# Designing a nanobody against an ester cyclase

The target is an ester cyclase from Alphaproteobacteria, possibly one domain of the full protein.

Target sequence: MTHDNSETLRRFIETVWNRGDLSNLGDFVGESYEIRHDPGDPWDGKTLTREGFAERVRVSRAPCPDQAFASVDMFDGGDRIAMTWTWRATHLGEIAGFAPTGKTIKMSGATVYFFKDGKICGHWQIADRLSVFRQLSASG

The site combines loops around target P42 and A96 with helical stretches around V59 and F133. The binder is a 113-residue nanobody with three variable loops, CDR1 to CDR3.

Starting binder: DVQLQASGGGSVQAGGSLRLSCVASQNGLNLFVFGWYRQVPGSQRERVALIFLDDTPLAGSVEGRFTISRDNAKNSIYLQMNNLKPEDSAVYYCRAVWFEPYWGQGTQVTVSS

Predicted structure:
Amino acid sequence: MTHDNSETLRRFIETVWNRGDLSNLGDFVGESYEIRHDPGDPWDGKTLTREGFAERVRVSRAPCPDQAFASVDMFDGGDRIAMTWTWRATHLGEIAGFAPTGKTIKMSGATVYFFKDGKICGHWQIADRLSVFRQLSASG
Amino acid sequence: DVQLQASGGGSVQAGGSLRLSCVASQNGLNLFVFGWYRQVPGSQRERVALIFLDDTPLAGSVEGRFTISRDNAKNSIYLQMNNLKPEDSAVYYCRAVWFEPYWGQGTQVTVSS
Repeated sequence: MTHDNSETLRRFIETVWNRGDLSNLGDFVGESYEIRHDPGDPWDGKTLTREGFAERVRVSRAPCPDQAFASVDMFDGGDRIAMTWTWRATHLGEIAGFAPTGKTIKMSGATVYFFKDGKICGHWQIADRLSVFRQLSASG
Repeated sequence: DVQLQASGGGSVQAGGSLRLSCVASQNGLNLFVFGWYRQVPGSQRERVALIFLDDTPLAGSVEGRFTISRDNAKNSIYLQMNNLKPEDSAVYYCRAVWFEPYWGQGTQVTVSS
């Protein structure tokens, strides 16, 4: 069976991350998900079950339910797809020890997604979390 | 889950110094935001200091007097408190923040005039 991994990735970003819709997570994510590199992410270096990945999404979105990734460029290497992106959210819950401010926060980054059998099974990511931390520090 | 143990509290005279320590059970302290908070009975916990990578924002009330630091080799976060004032008297807590918050056991600081 032929898989379009770039299309799966585009739908994953929109459905799972941007909309927070986890009802069909198994359409996108394999039985396990390895976070190979993600500095500043508490799950860095862990392998999650699909259920554990769903919990990571819920926790990560909770303070910013309107958060949105926008793909800038996507480079399809077959079983690995690199994506550069921007991210925007409203600070509506506690992030990194900062009480909600209601302000817009932004970051950018790059992720390499790993695929197996047409499903995402992990990533290698640099997300500019220090920029978010500094934005929140400056608003206090 | 991160297990945190805070220590180093005690009684000092105003103008004195104390150094609080927080030992974490997990490696990779540079991958988390850590913080010191304090609480007086009947009040909410207030943020005193945070550390993430090289950034160490402090509460305005302690700026110039307190310093937060990290020693990754010892899995430890420190709060150096100088020129202590009676209003700094509180139970001090360390916390690993961002997602799954965990509060360490508190350590009492009492500053007498």

Numbering is sequential along each chain, rather than following an antibody scheme. All structures and binding effects here come from computation, not measurement. Every substitution is made in the binder's running best, and only improvements are carried forward.

## F32->L and F99->L

Q: The starting design has no reliable pose, so the partners of F32 in CDR1 and F99 in CDR3 are unknown. Can I order F32->L with F99->L without worrying about losing binding?

A: No, predicted binding drops. Both aromatic rings give way to smaller side chains, but the pose stays too uncertain to explain the result.

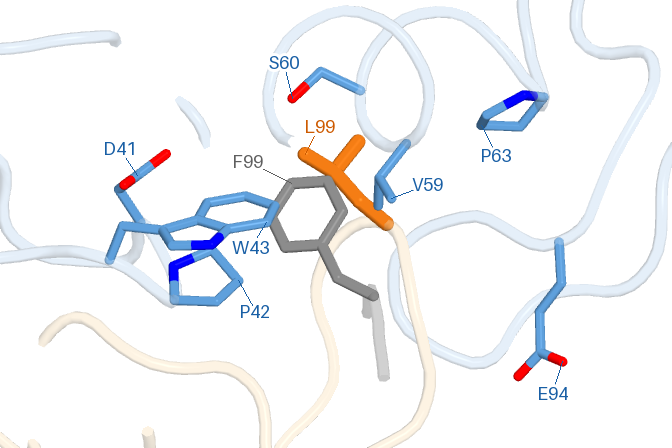
F99->L near target W43, V59 and P63, with the old side chain gray, the new one orange and target residues blue. The close-ups each come from a single predicted structure, whose polar contacts are dashed; the description keeps to bonds found in a majority of the models.

## R95->H and V97->I

Q: Binder R95 and V97, in CDR3, also lack trustworthy contacts. Should I expect R95->H with V97->I to leave binding intact, or change it?

A: Expect a change for the worse. The pair removes a dependable positive charge and adds bulk, but without a settled pose the cause is unclear.

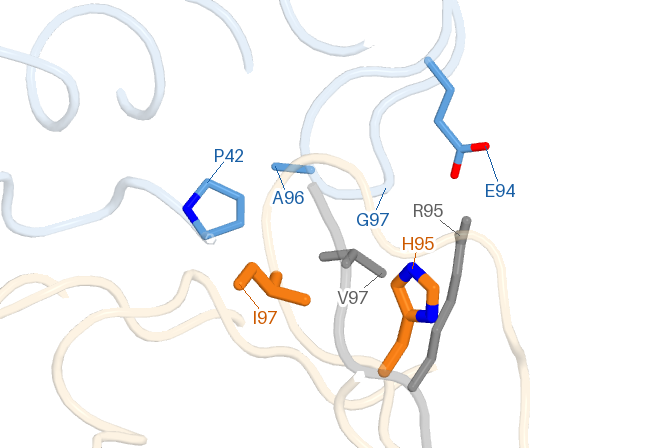
R95->H and V97->I with target P42, E94, A96 and G97.

## P57->N

Q: P57 lies in CDR2, its partners likewise uncertain. Does P57->N reduce affinity for the target?

A: No, it raises predicted affinity and is carried forward. N57 rests against target F98 and S137 and hydrogen-bonds to S137. Asparagine offers a polar group that proline lacks, which may help seat the binder.

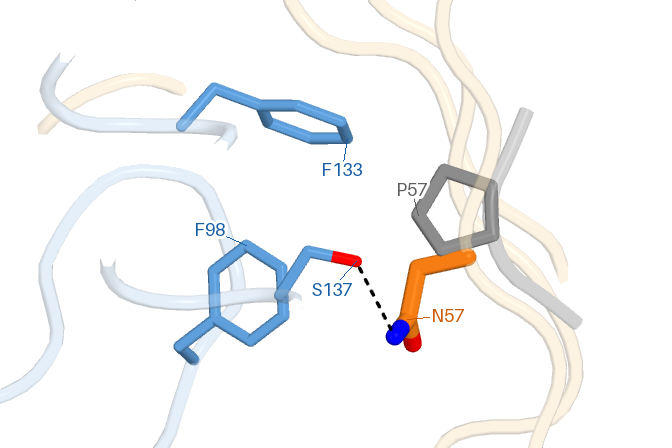
P57->N beside target F98, F133 and S137.

## P101->G

Q: P101 in CDR3 makes no consistent contact with the target. Does P101->G compromise binding relative to the running best?

A: No, it brings a large predicted improvement and is kept. G101 has no steady partner either, but neighbouring E100 now touches target V59. Replacing rigid proline with flexible glycine plausibly lets CDR3 fit better.

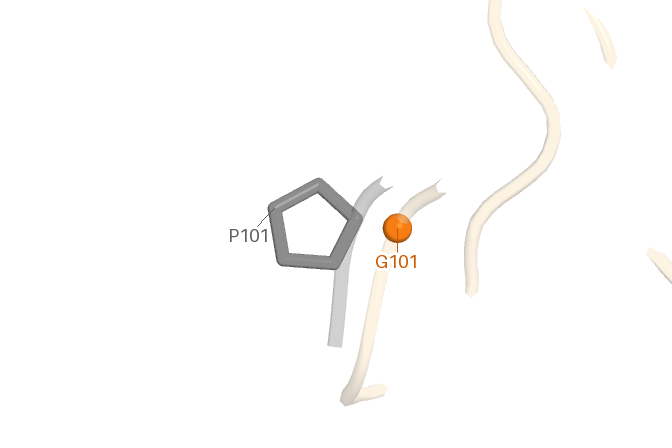
P101->G, with no target residue close enough to draw.

## F99->V and E100->I

Q: In CDR3, F99 touches target V59, S60, P63 and I95, while E100 touches V59. If F99->V and E100->I were the only differences from the running best, would binding remain the same?

A: No, it is predicted to increase, and both stay. V99 meets target W43 and P63, and I100 covers P42, W43 and V59. Binder W98 also gains target P42 and I95. This nonpolar patch probably suits branched hydrocarbon side chains better than a glutamate, though the two substitutions' effects cannot be separated.

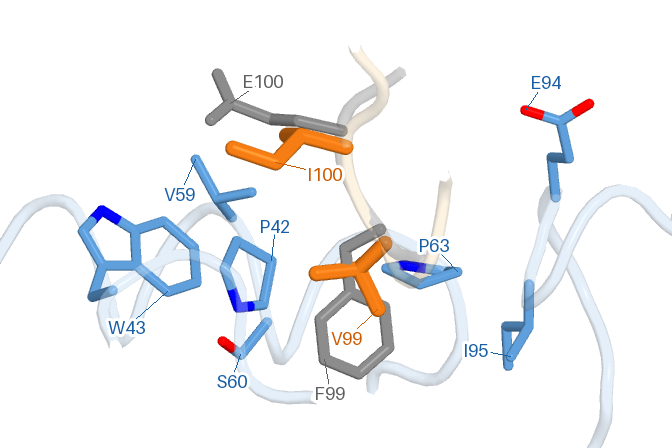
F99->V and E100->I among target P42, W43, V59 and P63.

## N30->S, F52->L and V99->I

Q: N30 in CDR1 has no steady partner, F52 in CDR2 lies against target R129, L130 and F133, and V99 touches target W43 and P63. How would you characterise the impact of N30->S, F52->L and V99->I on the bound state?

A: The modelled bound state is about as stable as before, so the running best stands. S30 stays free, L52 loses target R129, and I99 trades P63 for V59 and S60. Binder L31 loses its backbone hydrogen bond to target G40. Positions 52 and 99 remain hydrophobic, which may explain the tolerance.

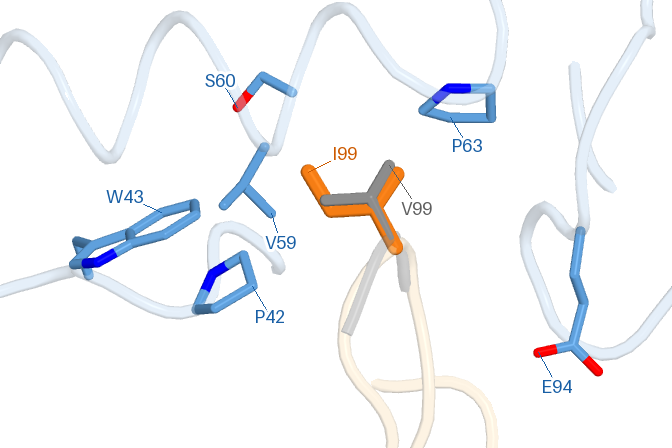
V99->I near target W43, V59, S60 and P63.

## L29->H, F52->S and Y102->A

Q: L29 in CDR1 has no regular contact, F52 covers target R129, L130 and F133, and Y102 in CDR3 grazes target P42 and K46. Can I order L29->H, F52->S and Y102->A without worrying about losing binding?

A: Yes, predicted binding holds roughly steady, and the running best is unchanged. H29 and A102 have no steady partners, and S52 retains only target F133. Binder F32 picks up target G40, R129 and L130, perhaps compensating for the missing ring at 52.

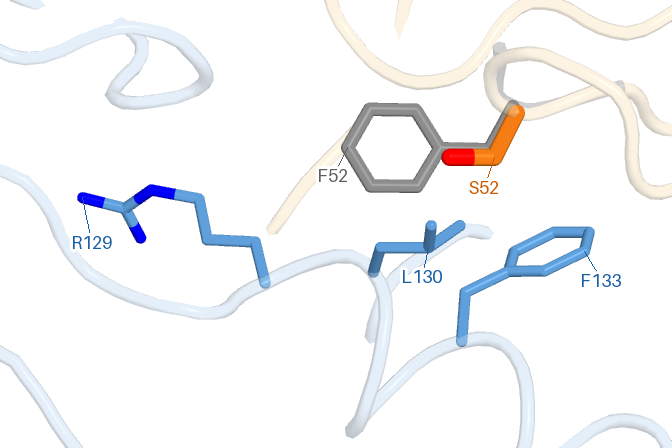
F52->S facing target R129, L130 and F133.

## L50->P

Q: L50 in CDR2 nestles against target G97, F98 and F133. Should I expect L50->P to leave binding intact, or change it?

A: The predicted change is for the worse. P50 reaches only target F133, and binder N57 loses both its contact with target F98 and its hydrogen bond to S137. Proline probably fills this hydrophobic space poorly and may distort the backbone.

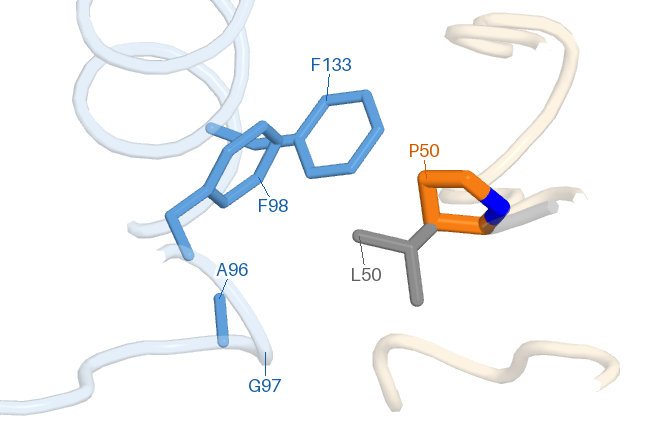
L50->P beside target G97, F98 and F133.

## L29->V, F32->Y and L53->Q

Q: L29 has no steady partner, F32 touches target P42, and L53 in CDR2 touches target L130. Does combining L29->V, F32->Y and L53->Q reduce affinity?

A: No, computed affinity rises, and all three are carried forward. V29 remains free and Q53 only brushes target L130. Y32 lies against target P39 and G40 and hydrogen-bonds to D44, while binder V97 gains target G97. Tyrosine's hydroxyl suits an aspartate and is a plausible contributor, but the substitution is not tested alone.

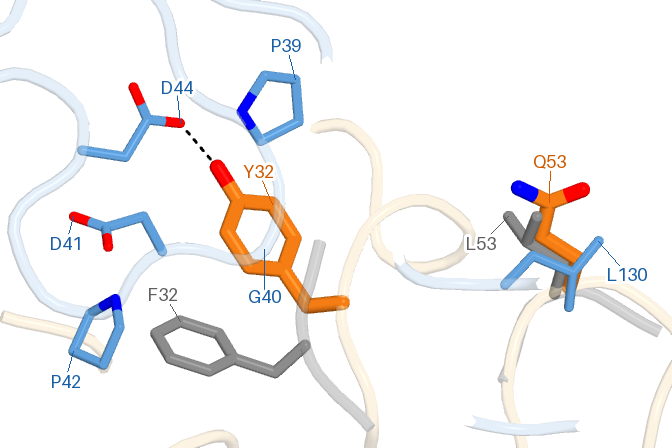
F32->Y and L53->Q with target P39, G40, D44 and L130.

## F52->Y, T56->V and W98->F

Q: F52 contacts target R129, L130 and F133, and T56 in CDR2 skims F133 and S137. Binder W98 in CDR3 touches target P42, I95, A96, R129 and V132, with a backbone hydrogen bond to A96. Do F52->Y, T56->V and W98->F compromise binding relative to the running best?

A: Yes, they weaken predicted binding. Y52 and V56 keep the same partners, while the smaller ring at 98 loses only target P42. Binder D1 loses its salt bridge to target K46, and binder L31 and Y32 lose their hydrogen bonds to target G40 and D44. Tryptophan may span the site better, though any of the three could be responsible.

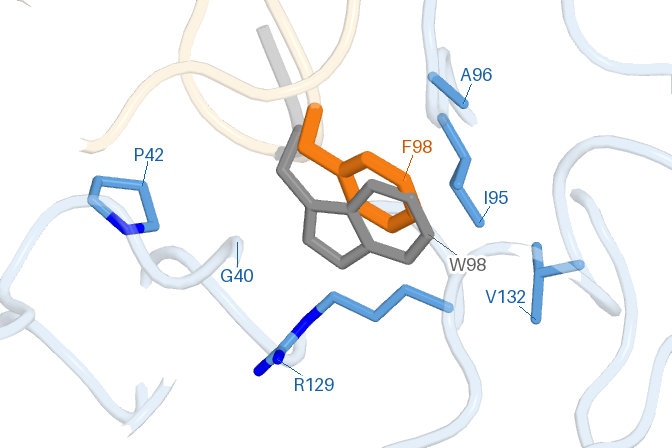
W98->F among target P42, I95, A96, R129 and V132.

## V97->D

Q: Binder V97 sits against target A96 and G97. If V97->D were the only difference from the running best, would binding remain the same?

A: No, a large decrease is predicted. D97 leaves both partners and touches target P42 instead. Binder L31 loses target P39 and G40, and the salt bridge from binder D1 to target K46 disappears. A charge is probably costly against this nonpolar stretch of loop.

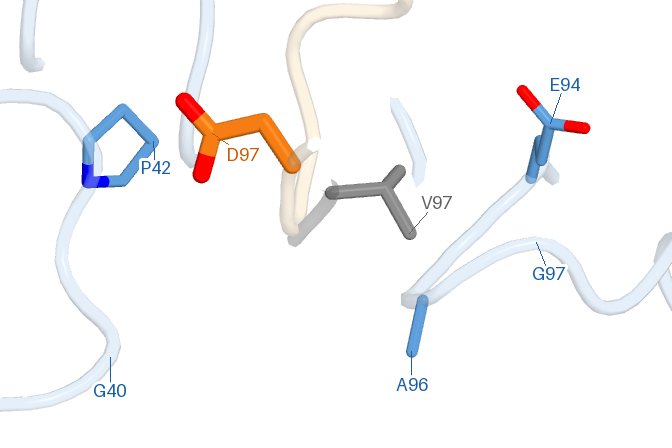
V97->D near target P42, E94, A96 and G97.

## L50->M and F52->Y

Q: L50 contacts target G97, F98 and F133, and F52 contacts target R129, L130 and F133. How would you characterise the impact of L50->M with F52->Y on the bound state?

A: The modelled bound state is destabilised. Y52 preserves its contacts, whereas M50 retains only target F133. Unbranched methionine may fit less snugly than leucine, but the tyrosine could also contribute.

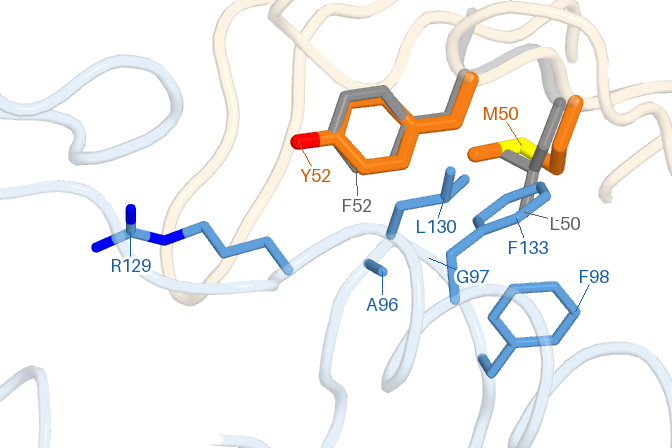
L50->M and F52->Y with target G97, F98, R129, L130 and F133.

## R95->H and I100->L

Q: Binder R95 forms a salt bridge with target E94, and I100 covers target P42, W43 and V59. Can I order R95->H with I100->L without worrying about losing binding?

A: No, binding is expected to fall. H95, shorter and mostly uncharged, has no steady partner. L100 loses target V59, and binder V99 loses target W43. The missing salt bridge, the looser packing or both could account for the drop.

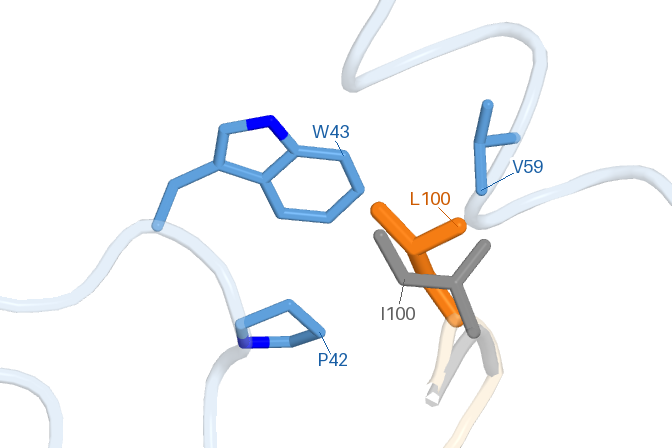
I100->L beside target P42, W43 and V59.

## V97->N

Q: Binder V97 still rests on target A96 and G97. Should I expect V97->N to leave binding intact, or change it?

A: Expect a large change for the worse. N97 keeps only target A96, and binder Y32 loses target P39. Since neutral asparagine also fares badly, aspartate's charge cannot be the whole explanation. This spot seems to need valine's compact, nonpolar shape.

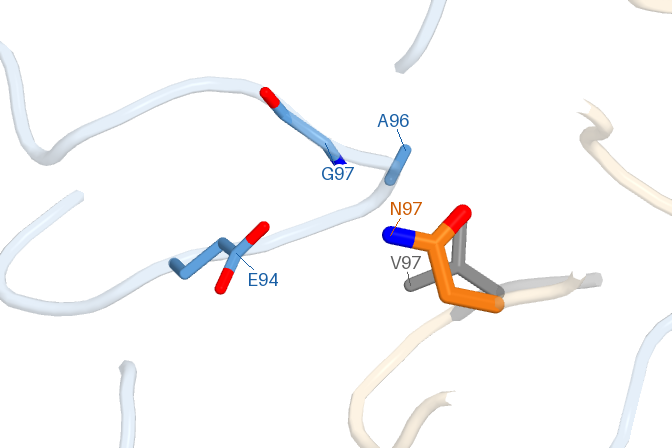
V97->N near target E94, A96 and G97.

## Y32->K, R95->G and Y102->K

Q: Y32 touches target P39 and G40 and hydrogen-bonds to D44. Binder R95 pairs with target E94, and Y102 touches target P42 and hydrogen-bonds to its backbone. Does combining Y32->K, R95->G and Y102->K reduce affinity?

A: Yes, predicted affinity falls. K32 only grazes target G40, forming no salt bridge with D44, and G95 loses target E94. K102 keeps both interactions with target P42 but brings positive charge near K46. Lost contacts and repulsion may each play a part.

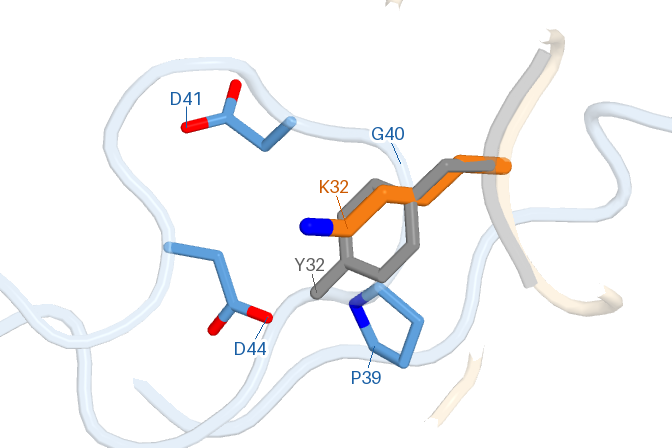
Y32->K with target P39, G40, D41 and D44.

## L50->I

Q: L50 remains against target G97, F98 and F133. Does L50->I compromise binding relative to the running best?

A: Yes, modelled binding weakens. I50 keeps target F98 and F133, but both it and binder V97 lose target G97. Proline and methionine at 50 also miss that glycine, suggesting that leucine's shape matters as well as its hydrophobicity.

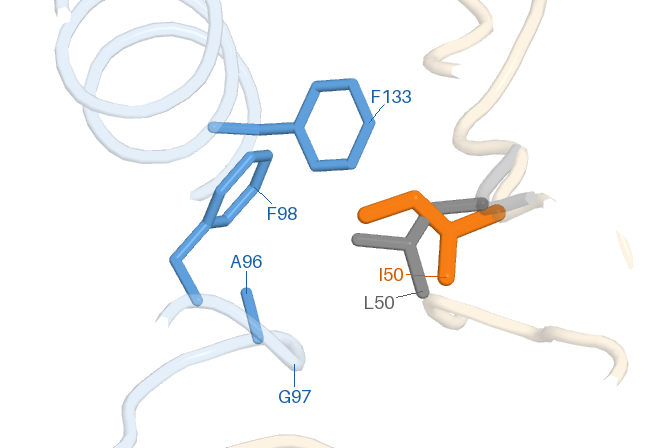
L50->I beside target A96, G97, F98 and F133.

## The final design

The overall best carries L29->V, F32->Y, L53->Q, P57->N, F99->V, E100->I and P101->G. It is predicted to bind far better than the start, with a confidently modelled interface.

Final binder: DVQLQASGGGSVQAGGSLRLSCVASQNGVNLYVFGWYRQVPGSQRERVALIFQDDTNLAGSVEGRFTISRDNAKNSIYLQMNNLKPEDSAVYYCRAVWVIGYWGQGTQVTVSS

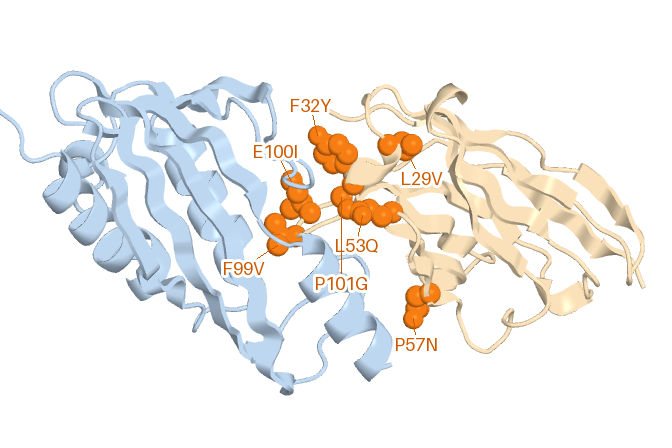
The final complex, with the target pale blue, the binder pale orange and side chains that differ from the start as orange spheres.

## What this target wants from a binder

The predictions favor a hydrophobic centre with precise shapes. The clearest preferences are binder V97 against target A96 and G97, and binder L50 against target G97, F98 and F133. Behind the contact surface, glycine at binder position 101 is strongly preferred to proline. Evidence from combined substitutions supports broad W98 bridging the target's loops and helix, and branched V99 and I100 on the patch around target W43 and V59.

Around that centre, the models favor polar partners: binder N57 for target S137 and, less certainly, binder Y32 for target D44 and R95 for target E94. The final model also pairs binder D1 with target K46 and D55 with target R134, though neither binder residue is varied.

The predictions argue against aspartate or asparagine at binder position 97, replacing L50, and proline at 57 or 101. Removing R95, or introducing tyrosine at 52 or lysine at 32 or 102, calls for caution, though none is tested alone. Positions 29 and 30 make no steady contact and appear more forgiving.